# A nanobody against a response regulator receiver domain

Our target was a response regulator receiver domain from Terriglobia. Domains of this family typically act as phosphorylation switches in bacterial signalling.

Target sequence: MAKLLLAEDDEFSRDMLVRRLERSGYETLAAPDGREAWRLARLHRPDLILMDLDMPVMDGRTAIRKLKSDPLTSPIPIIVLTAHTSVEDVAGAVGAGCQAYEAKPIVFRRLLERIEGLLQAVRPE

The site included a helical face made of E11, F12, S13, D15, M16, R19 and R20. Next to it lay the strand residues E8, D52 and A103, and the loop residues D10, D54, A83, T85, K104 and P105.

Starting nanobody: QVQLVESGGGLVQAGGSLRLSCTASGRTDSLYIMAWFRQAPGKERDRVSAIDLEDGYAWYHDSVKGRFTISRDNAKNTVYLQMNSLKPEDTAVYYCAAKSKSSRRPSSYYDYWGQGTQVTVSS

Modelled complex:
Amino acid sequence: MAKLLLAEDDEFSRDMLVRRLERSGYETLAAPDGREAWRLARLHRPDLILMDLDMPVMDGRTAIRKLKSDPLTSPIPIIVLTAHTSVEDVAGAVGAGCQAYEAKPIVFRRLLERIEGLLQAVRPE
Amino acid sequence: QVQLVESGGGLVQAGGSLRLSCTASGRTDSLYIMAWFRQAPGKERDRVSAIDLEDGYAWYHDSVKGRFTISRDNAKNTVYLQMNSLKPEDTAVYYCAAKSKSSRRPSSYYDYWGQGTQVTVSS
Repeated sequence: MAKLLLAEDDEFSRDMLVRRLERSGYETLAAPDGREAWRLARLHRPDLILMDLDMPVMDGRTAIRKLKSDPLTSPIPIIVLTAHTSVEDVAGAVGAGCQAYEAKPIVFRRLLERIEGLLQAVRPE
Repeated sequence: QVQLVESGGGLVQAGGSLRLSCTASGRTDSLYIMAWFRQAPGKERDRVSAIDLEDGYAWYHDSVKGRFTISRDNAKNTVYLQMNSLKPEDTAVYYCAAKSKSSRRPSSYYDYWGQGTQVTVSS
């Protein structure tokens, strides 16, 4: 069972997405900000991280940089969730090391397809 | 665009019940989340409950869990807040709010707001 980490500061959005991911067969950890996401990623070593860029305490771009600079967490694929999809915003997320992005509001079926695609890319045959 | 109209507020004794309604009109097919907020005098506006209009998943603030129930009637474009076991600290103006599928905004942002309905709980 793959383990996901979701970083999202809005409690309703976080709880709703966790519920949907768990019904889809994933074990899901949740963090309310980027600092907690980094702490939980080091402790639990999730298979993939969903990172909201719009968080107020530690923004998601800073959290991505920390995750990708830490040898314990740098191999973990990151999907960015964002309300901001300008060319500059997407390029910034790619430059920080994310593997994919999904625009808010989240289309859950498309999010699942991206998760499965990234998890398959890191698995042996 | 979308207009939200609340109703059902009023004065009630502690321990009593009220049912609030919020009816959406206009381009309601774009809505996917509706929520109830409240604002007491001198306090910030806080989210009390929210509901996903597609699958009915409901969320409640800890201060109201077990006492309040949010529900929806998608055919009438209406959400309800059943408020039981009311306490004086539930006294506030209650606002309905909604999120649009077409708006690219942070998760905490709501696109549309009603004008509010007063709930007063006397001891």

Numbering is sequential along each chain and follows no antibody scheme. All structures and binding outcomes here were predicted from models of the complex, and none was measured. At each step, a script changed the working design, the best so far, and the variant was compared with it.

## CDR1 and CDR2 on the helical face

We began with Y57F in CDR2, and it ranked far worse. The binder's tyrosine had lain against the target's F12, D15, M16 and R19. Phenylalanine lacks only the hydroxyl, yet the variant could not be placed reliably, leaving no contacts to explain the result.

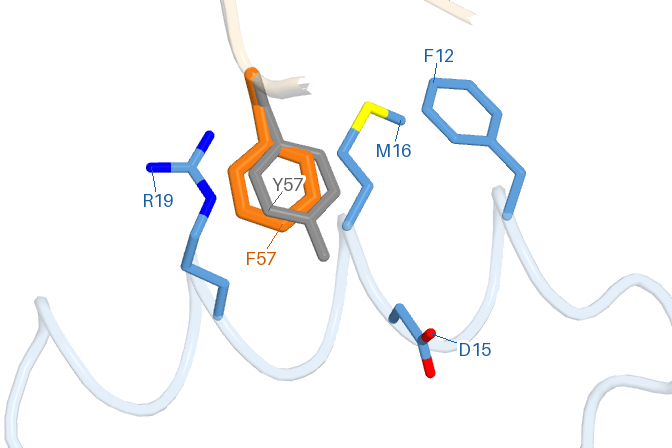
Y57F laid onto the earlier design's pose, with the old side chain in gray, the new one in orange and the target's F12, D15, M16 and R19 in blue. These views use one predicted model apiece and draw its polar contacts as dashes; the discussion ignores those that don't recur across predictions.

Y57V, at the same position, scored below the working design. Valine reached only the target's M16, giving up F12, D15 and R19, although the backbone of the binder's A58 gained a hydrogen bond to R19. A short, branched side chain probably covered too little of the helix.

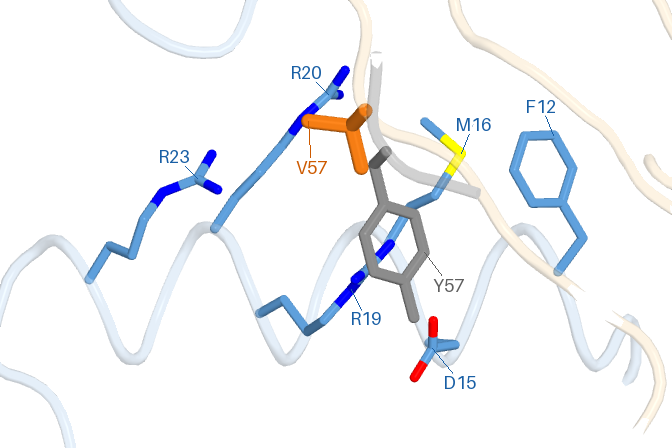
Y57V with the target's F12, D15, M16, R19, R20 and R23.

Next came I33V+Y57F, a predicted gain that became the working design. In CDR1, valine kept isoleucine's contact with the target's F12, while phenylalanine covered the same residues as tyrosine had. The contacts did not explain the gain. Notice that Y57F had fared very differently alone, so its effect depended on position 33. Since I33V was never tried separately, we could credit only the pair.

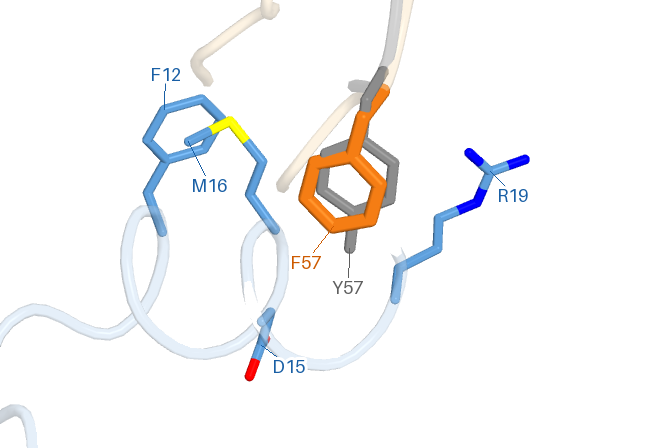
Y57F with the target's F12, D15, M16 and R19.

With V33Y, predicted affinity decreased sharply. Tyrosine touched the target's M16 as well as F12, but the whole pose shifted. The binder's F57 left F12 and D15 and picked up R20 and R23, its D52 lost M16, and its framework R47 met F12. The ring was probably too bulky for the original fit.

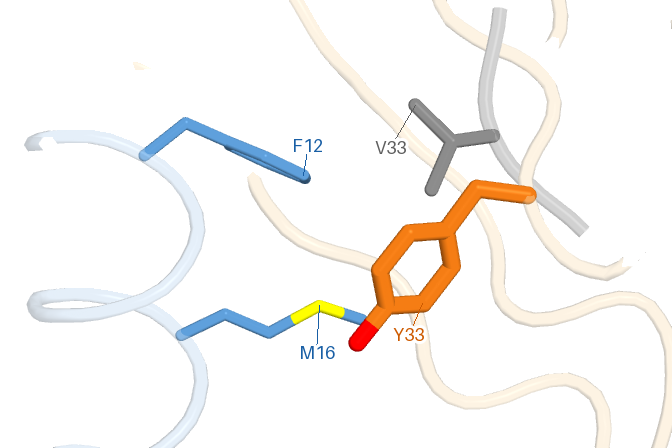
V33Y with the target's F12 and M16.

## CDR3 and the CDR2 tryptophan

R105E, in CDR3, brought a large predicted loss. The arginine had only grazed the target's A83 and K104, and glutamate grazed A83 alone. Next door, the binder's R104 moved its hydrogen bond from the backbone of the target's K104 to that of A83. Reversing the charge near an acidic part of the target may have unsettled the loop.

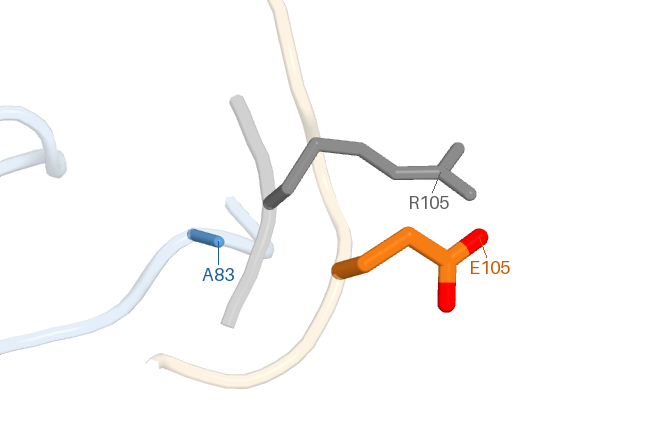
R105E with the target's A83.

W59F, in CDR2, ranked worse. Like tryptophan, phenylalanine rested on the target's E11 and F12, and the binder's P106 gained contact with the target's D54. The smaller ring offers less surface and has no hydrogen-bond donor, either of which may have mattered.

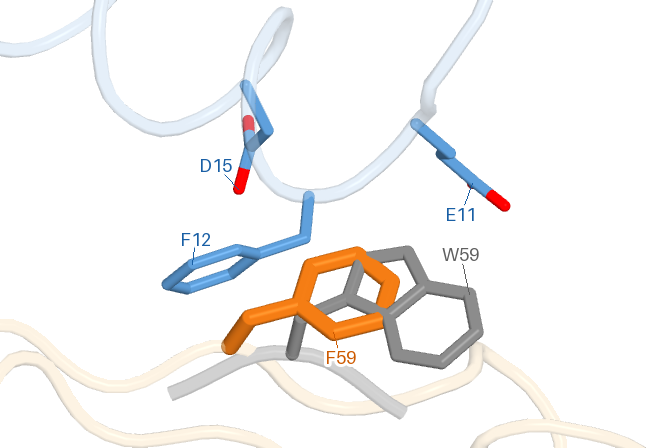
W59F with the target's E11, F12 and D15.

Back in CDR3, S107L scored far below the working design. The serine had hydrogen-bonded to the target's E8 and K104 while sitting against D10. With leucine, no dependable pose emerged. A larger, nonpolar side chain cannot make those bonds and was presumably a poor fit among these charges.

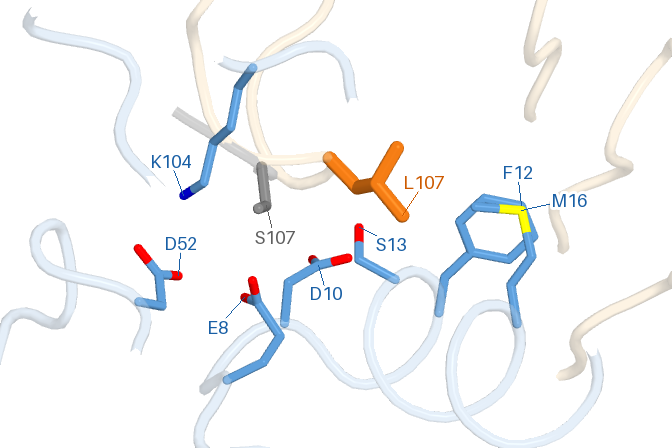
S107L laid onto the earlier pose, with the target's E8, D10, F12, S13, M16, D52 and K104.

For P106I, the predicted loss was large. The binder's proline had only brushed the target's D54 and A83, yet the variant had no trustworthy placement. Proline restricts the backbone, so its role may have been to shape the loop next to S107.

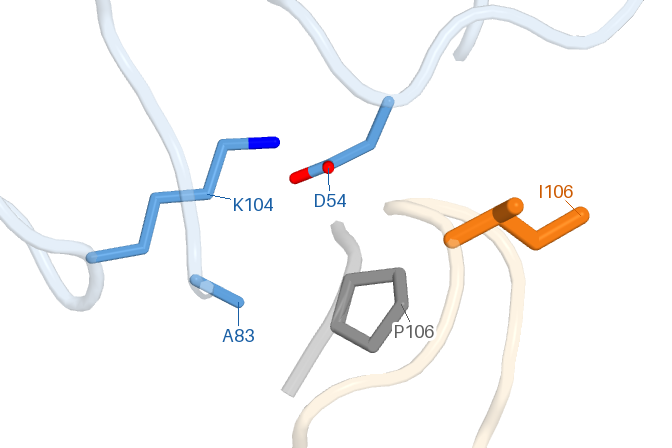
P106I with the target's D54, A83 and K104.

I51L+R104K lowered predicted affinity. In CDR2, leucine skimmed the target's F12 just as isoleucine had. In CDR3, lysine kept the positive charge but lost arginine's hydrogen bond to the backbone of the target's K104, making only faint contact with A83 and H84. That bond was a plausible cause, though neither change was tested alone.

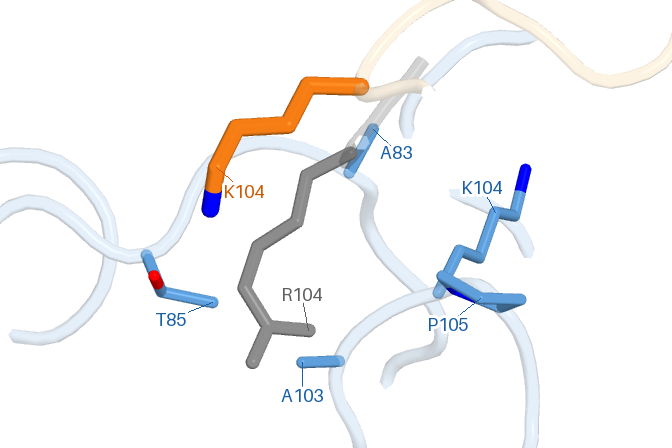
R104K with the target's A83, T85, A103, K104 and P105.

S107Y ranked far worse. The model could not settle on a pose, so nothing could be seen to replace serine's bonds to the target's E8 and K104. Tyrosine does carry a hydroxyl, but at the end of a large ring, probably too far out to serve the same purpose.

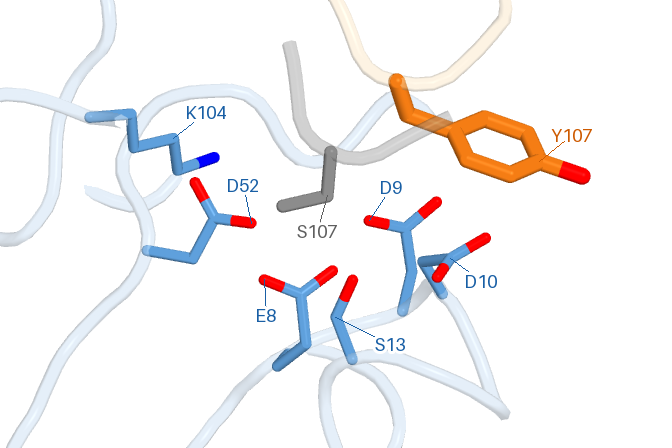
S107Y laid onto the earlier pose, with the target's E8, D9, D10, S13, D52 and K104.

S107G+S108T produced a steep predicted loss. Glycine gave up serine's hydrogen bonds and hardly reached the target's D10, while threonine sat more closely against D10 than S108 had. The binder's R104 also lost its bond to the target's K104 backbone. The missing bonds suggested that small size was not enough at 107, but the threonine may have contributed.

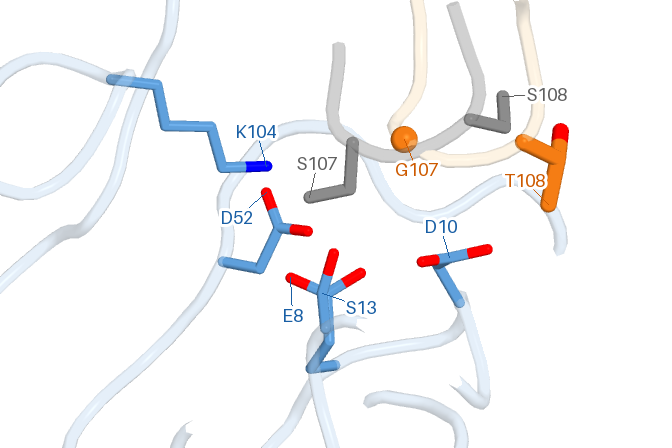
S107G+S108T with the target's E8, D10, S13, D52 and K104.

## Binder position 52 and the CDR3 serines

D52Q, in the binder's CDR2, ranked about level with the working design, which we kept. Aspartate had touched the target's M16 and formed a salt bridge with R20. Neutral glutamine retained M16 and lost the bridge, suggesting that this charge pair added little overall.

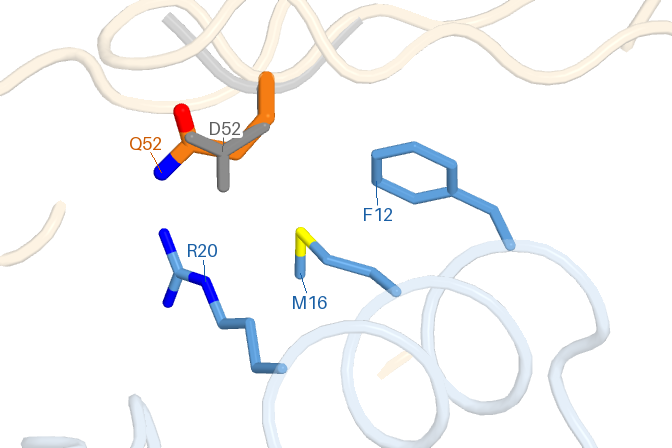
The binder's D52Q with the target's F12, M16 and R20.

The binder's D52N also left predicted affinity essentially unchanged and was not carried forward. Asparagine is close to aspartate in shape, making this a cleaner test of charge. Again the contact with the target's M16 survived and the bridge to R20 disappeared, at no clear cost.

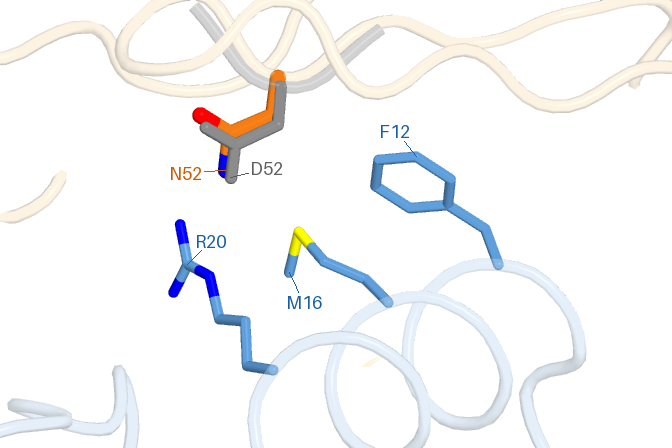
The binder's D52N with the target's F12, M16 and R20.

S107D scored far below the working design. Aspartate formed a salt bridge with the target's K104 and touched E8, D10 and S13, but it placed a negative charge near the target's E8 and D52. Serine's hydrogen bonds were gone, as was the bond from the binder's R104 to the target's backbone. Repulsion probably outweighed the new bridge.

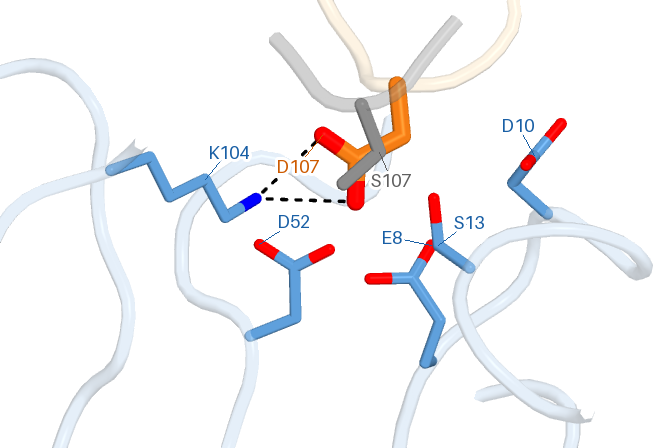
S107D with the target's E8, D10, S13, D52 and K104.

S108V was a predicted loss. Valine pressed against the target's D10, which serine had only lightly touched. Here more contact did not help, perhaps because a branched, nonpolar group crowded a carboxylate that favors water or polar partners.

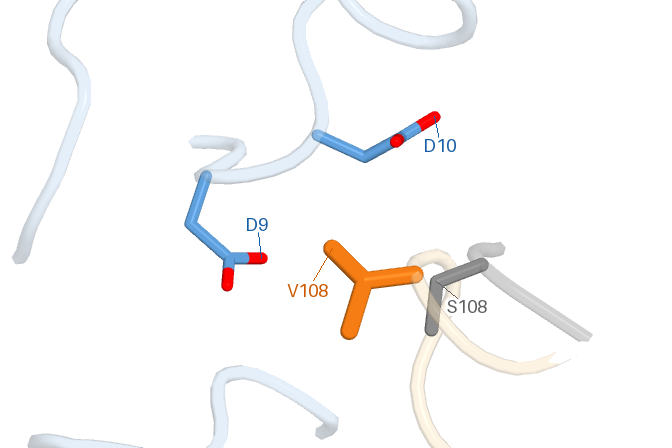
S108V with the target's D9 and D10.

With R104Q+S108I, predicted affinity fell steeply. Glutamine gave up the bond to the target's K104 backbone, instead resting on A83 and hydrogen-bonding to H84 through its own backbone. Isoleucine leaned on the target's D10, as valine had, and the binder's P106 met the target's D54. Either change could have been costly, and this step did not separate them.

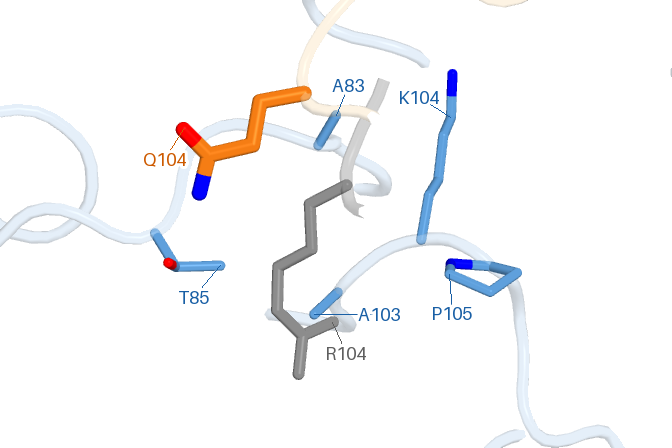
R104Q with the target's A83, T85, A103, K104 and P105.

## CDR2 around the target's F12

A50W+I51L ranked far worse. The binder's alanine had sat directly against the target's F12, with I51 at the fringe, and the variant yielded no reliable complex. Tryptophan may well have overfilled alanine's space, although I51L was never tested by itself.

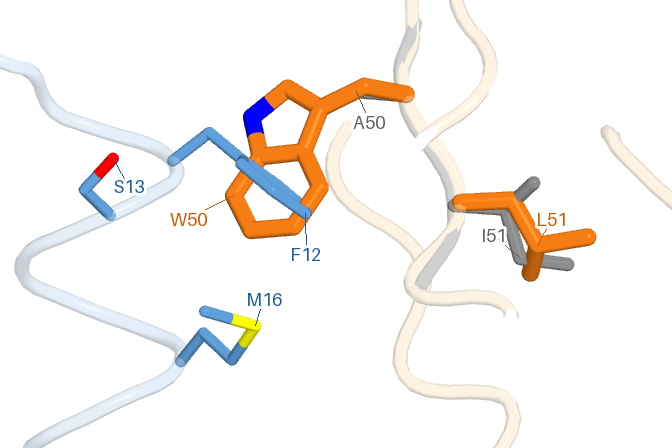
A50W+I51L laid onto the earlier pose, with the target's F12, S13 and M16.

The binder's D52S scored above the working design and replaced it. Serine gave up the salt bridge to the target's R20 and made only light contact with F12, M16 and R20. Removing the charge was unlikely to be the whole explanation, since glutamine and asparagine had done so without benefit. Serine's smaller size may have eased the fit, but the contacts did not establish that.

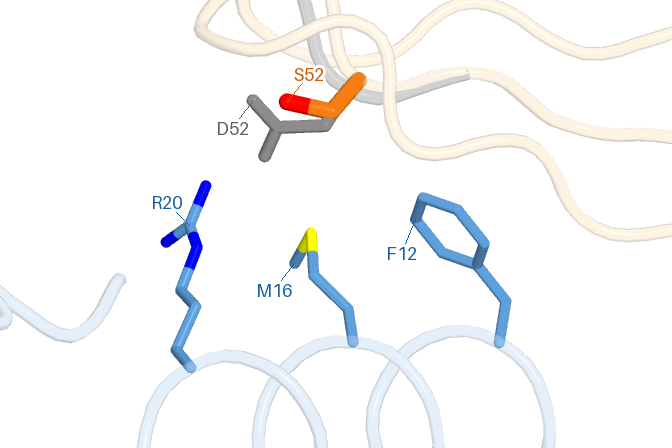
The binder's D52S with the target's F12, M16 and R20.

## The whole interface

The best design overall carried I33V+D52S+Y57F. It ranked far better than the start, with moderate confidence in its predicted interface.

Final nanobody: QVQLVESGGGLVQAGGSLRLSCTASGRTDSLYVMAWFRQAPGKERDRVSAISLEDGFAWYHDSVKGRFTISRDNAKNTVYLQMNSLKPEDTAVYYCAAKSKSSRRPSSYYDYWGQGTQVTVSS

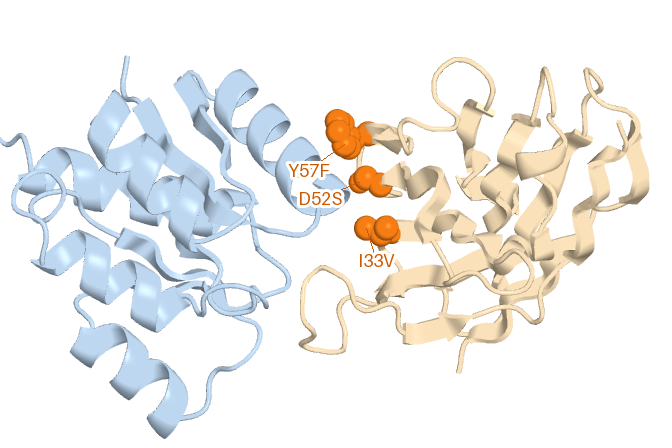
The final complex, with the target in pale blue, the binder in pale orange and the side chains that differ from the start as orange spheres.

So what did this target want? On the helical face, the predictions favored surrounding the target's F12 with the binder's compact V33 and A50 and its aromatic F57 and W59. Tryptophan was preferred at 59, where it also hydrogen-bonded to the target's E11 in the final model. Phenylalanine at 57 was favored only together with valine at 33. At binder position 52, a small serine did best, while the binder's E54 paired with the target's R20, and its D55 with R19 and R20.

Elsewhere, the binder's R47 paired with the target's D10, and its Y32 and K101 rested on the target's P105, though none of these was varied. In CDR3, the predictions favored keeping the binder's R104, R105, P106, S107 and S108. Above all, position 107 called for a small, neutral hydroxyl between the target's E8 and K104, since every variant that replaced it ranked far worse.

The predictions argued against bulk at binder positions 33 and 107, and probably at 50. They also disfavored a short side chain at 57, negative charge at 105 or 107, and branched side chains at 108, against the target's D10.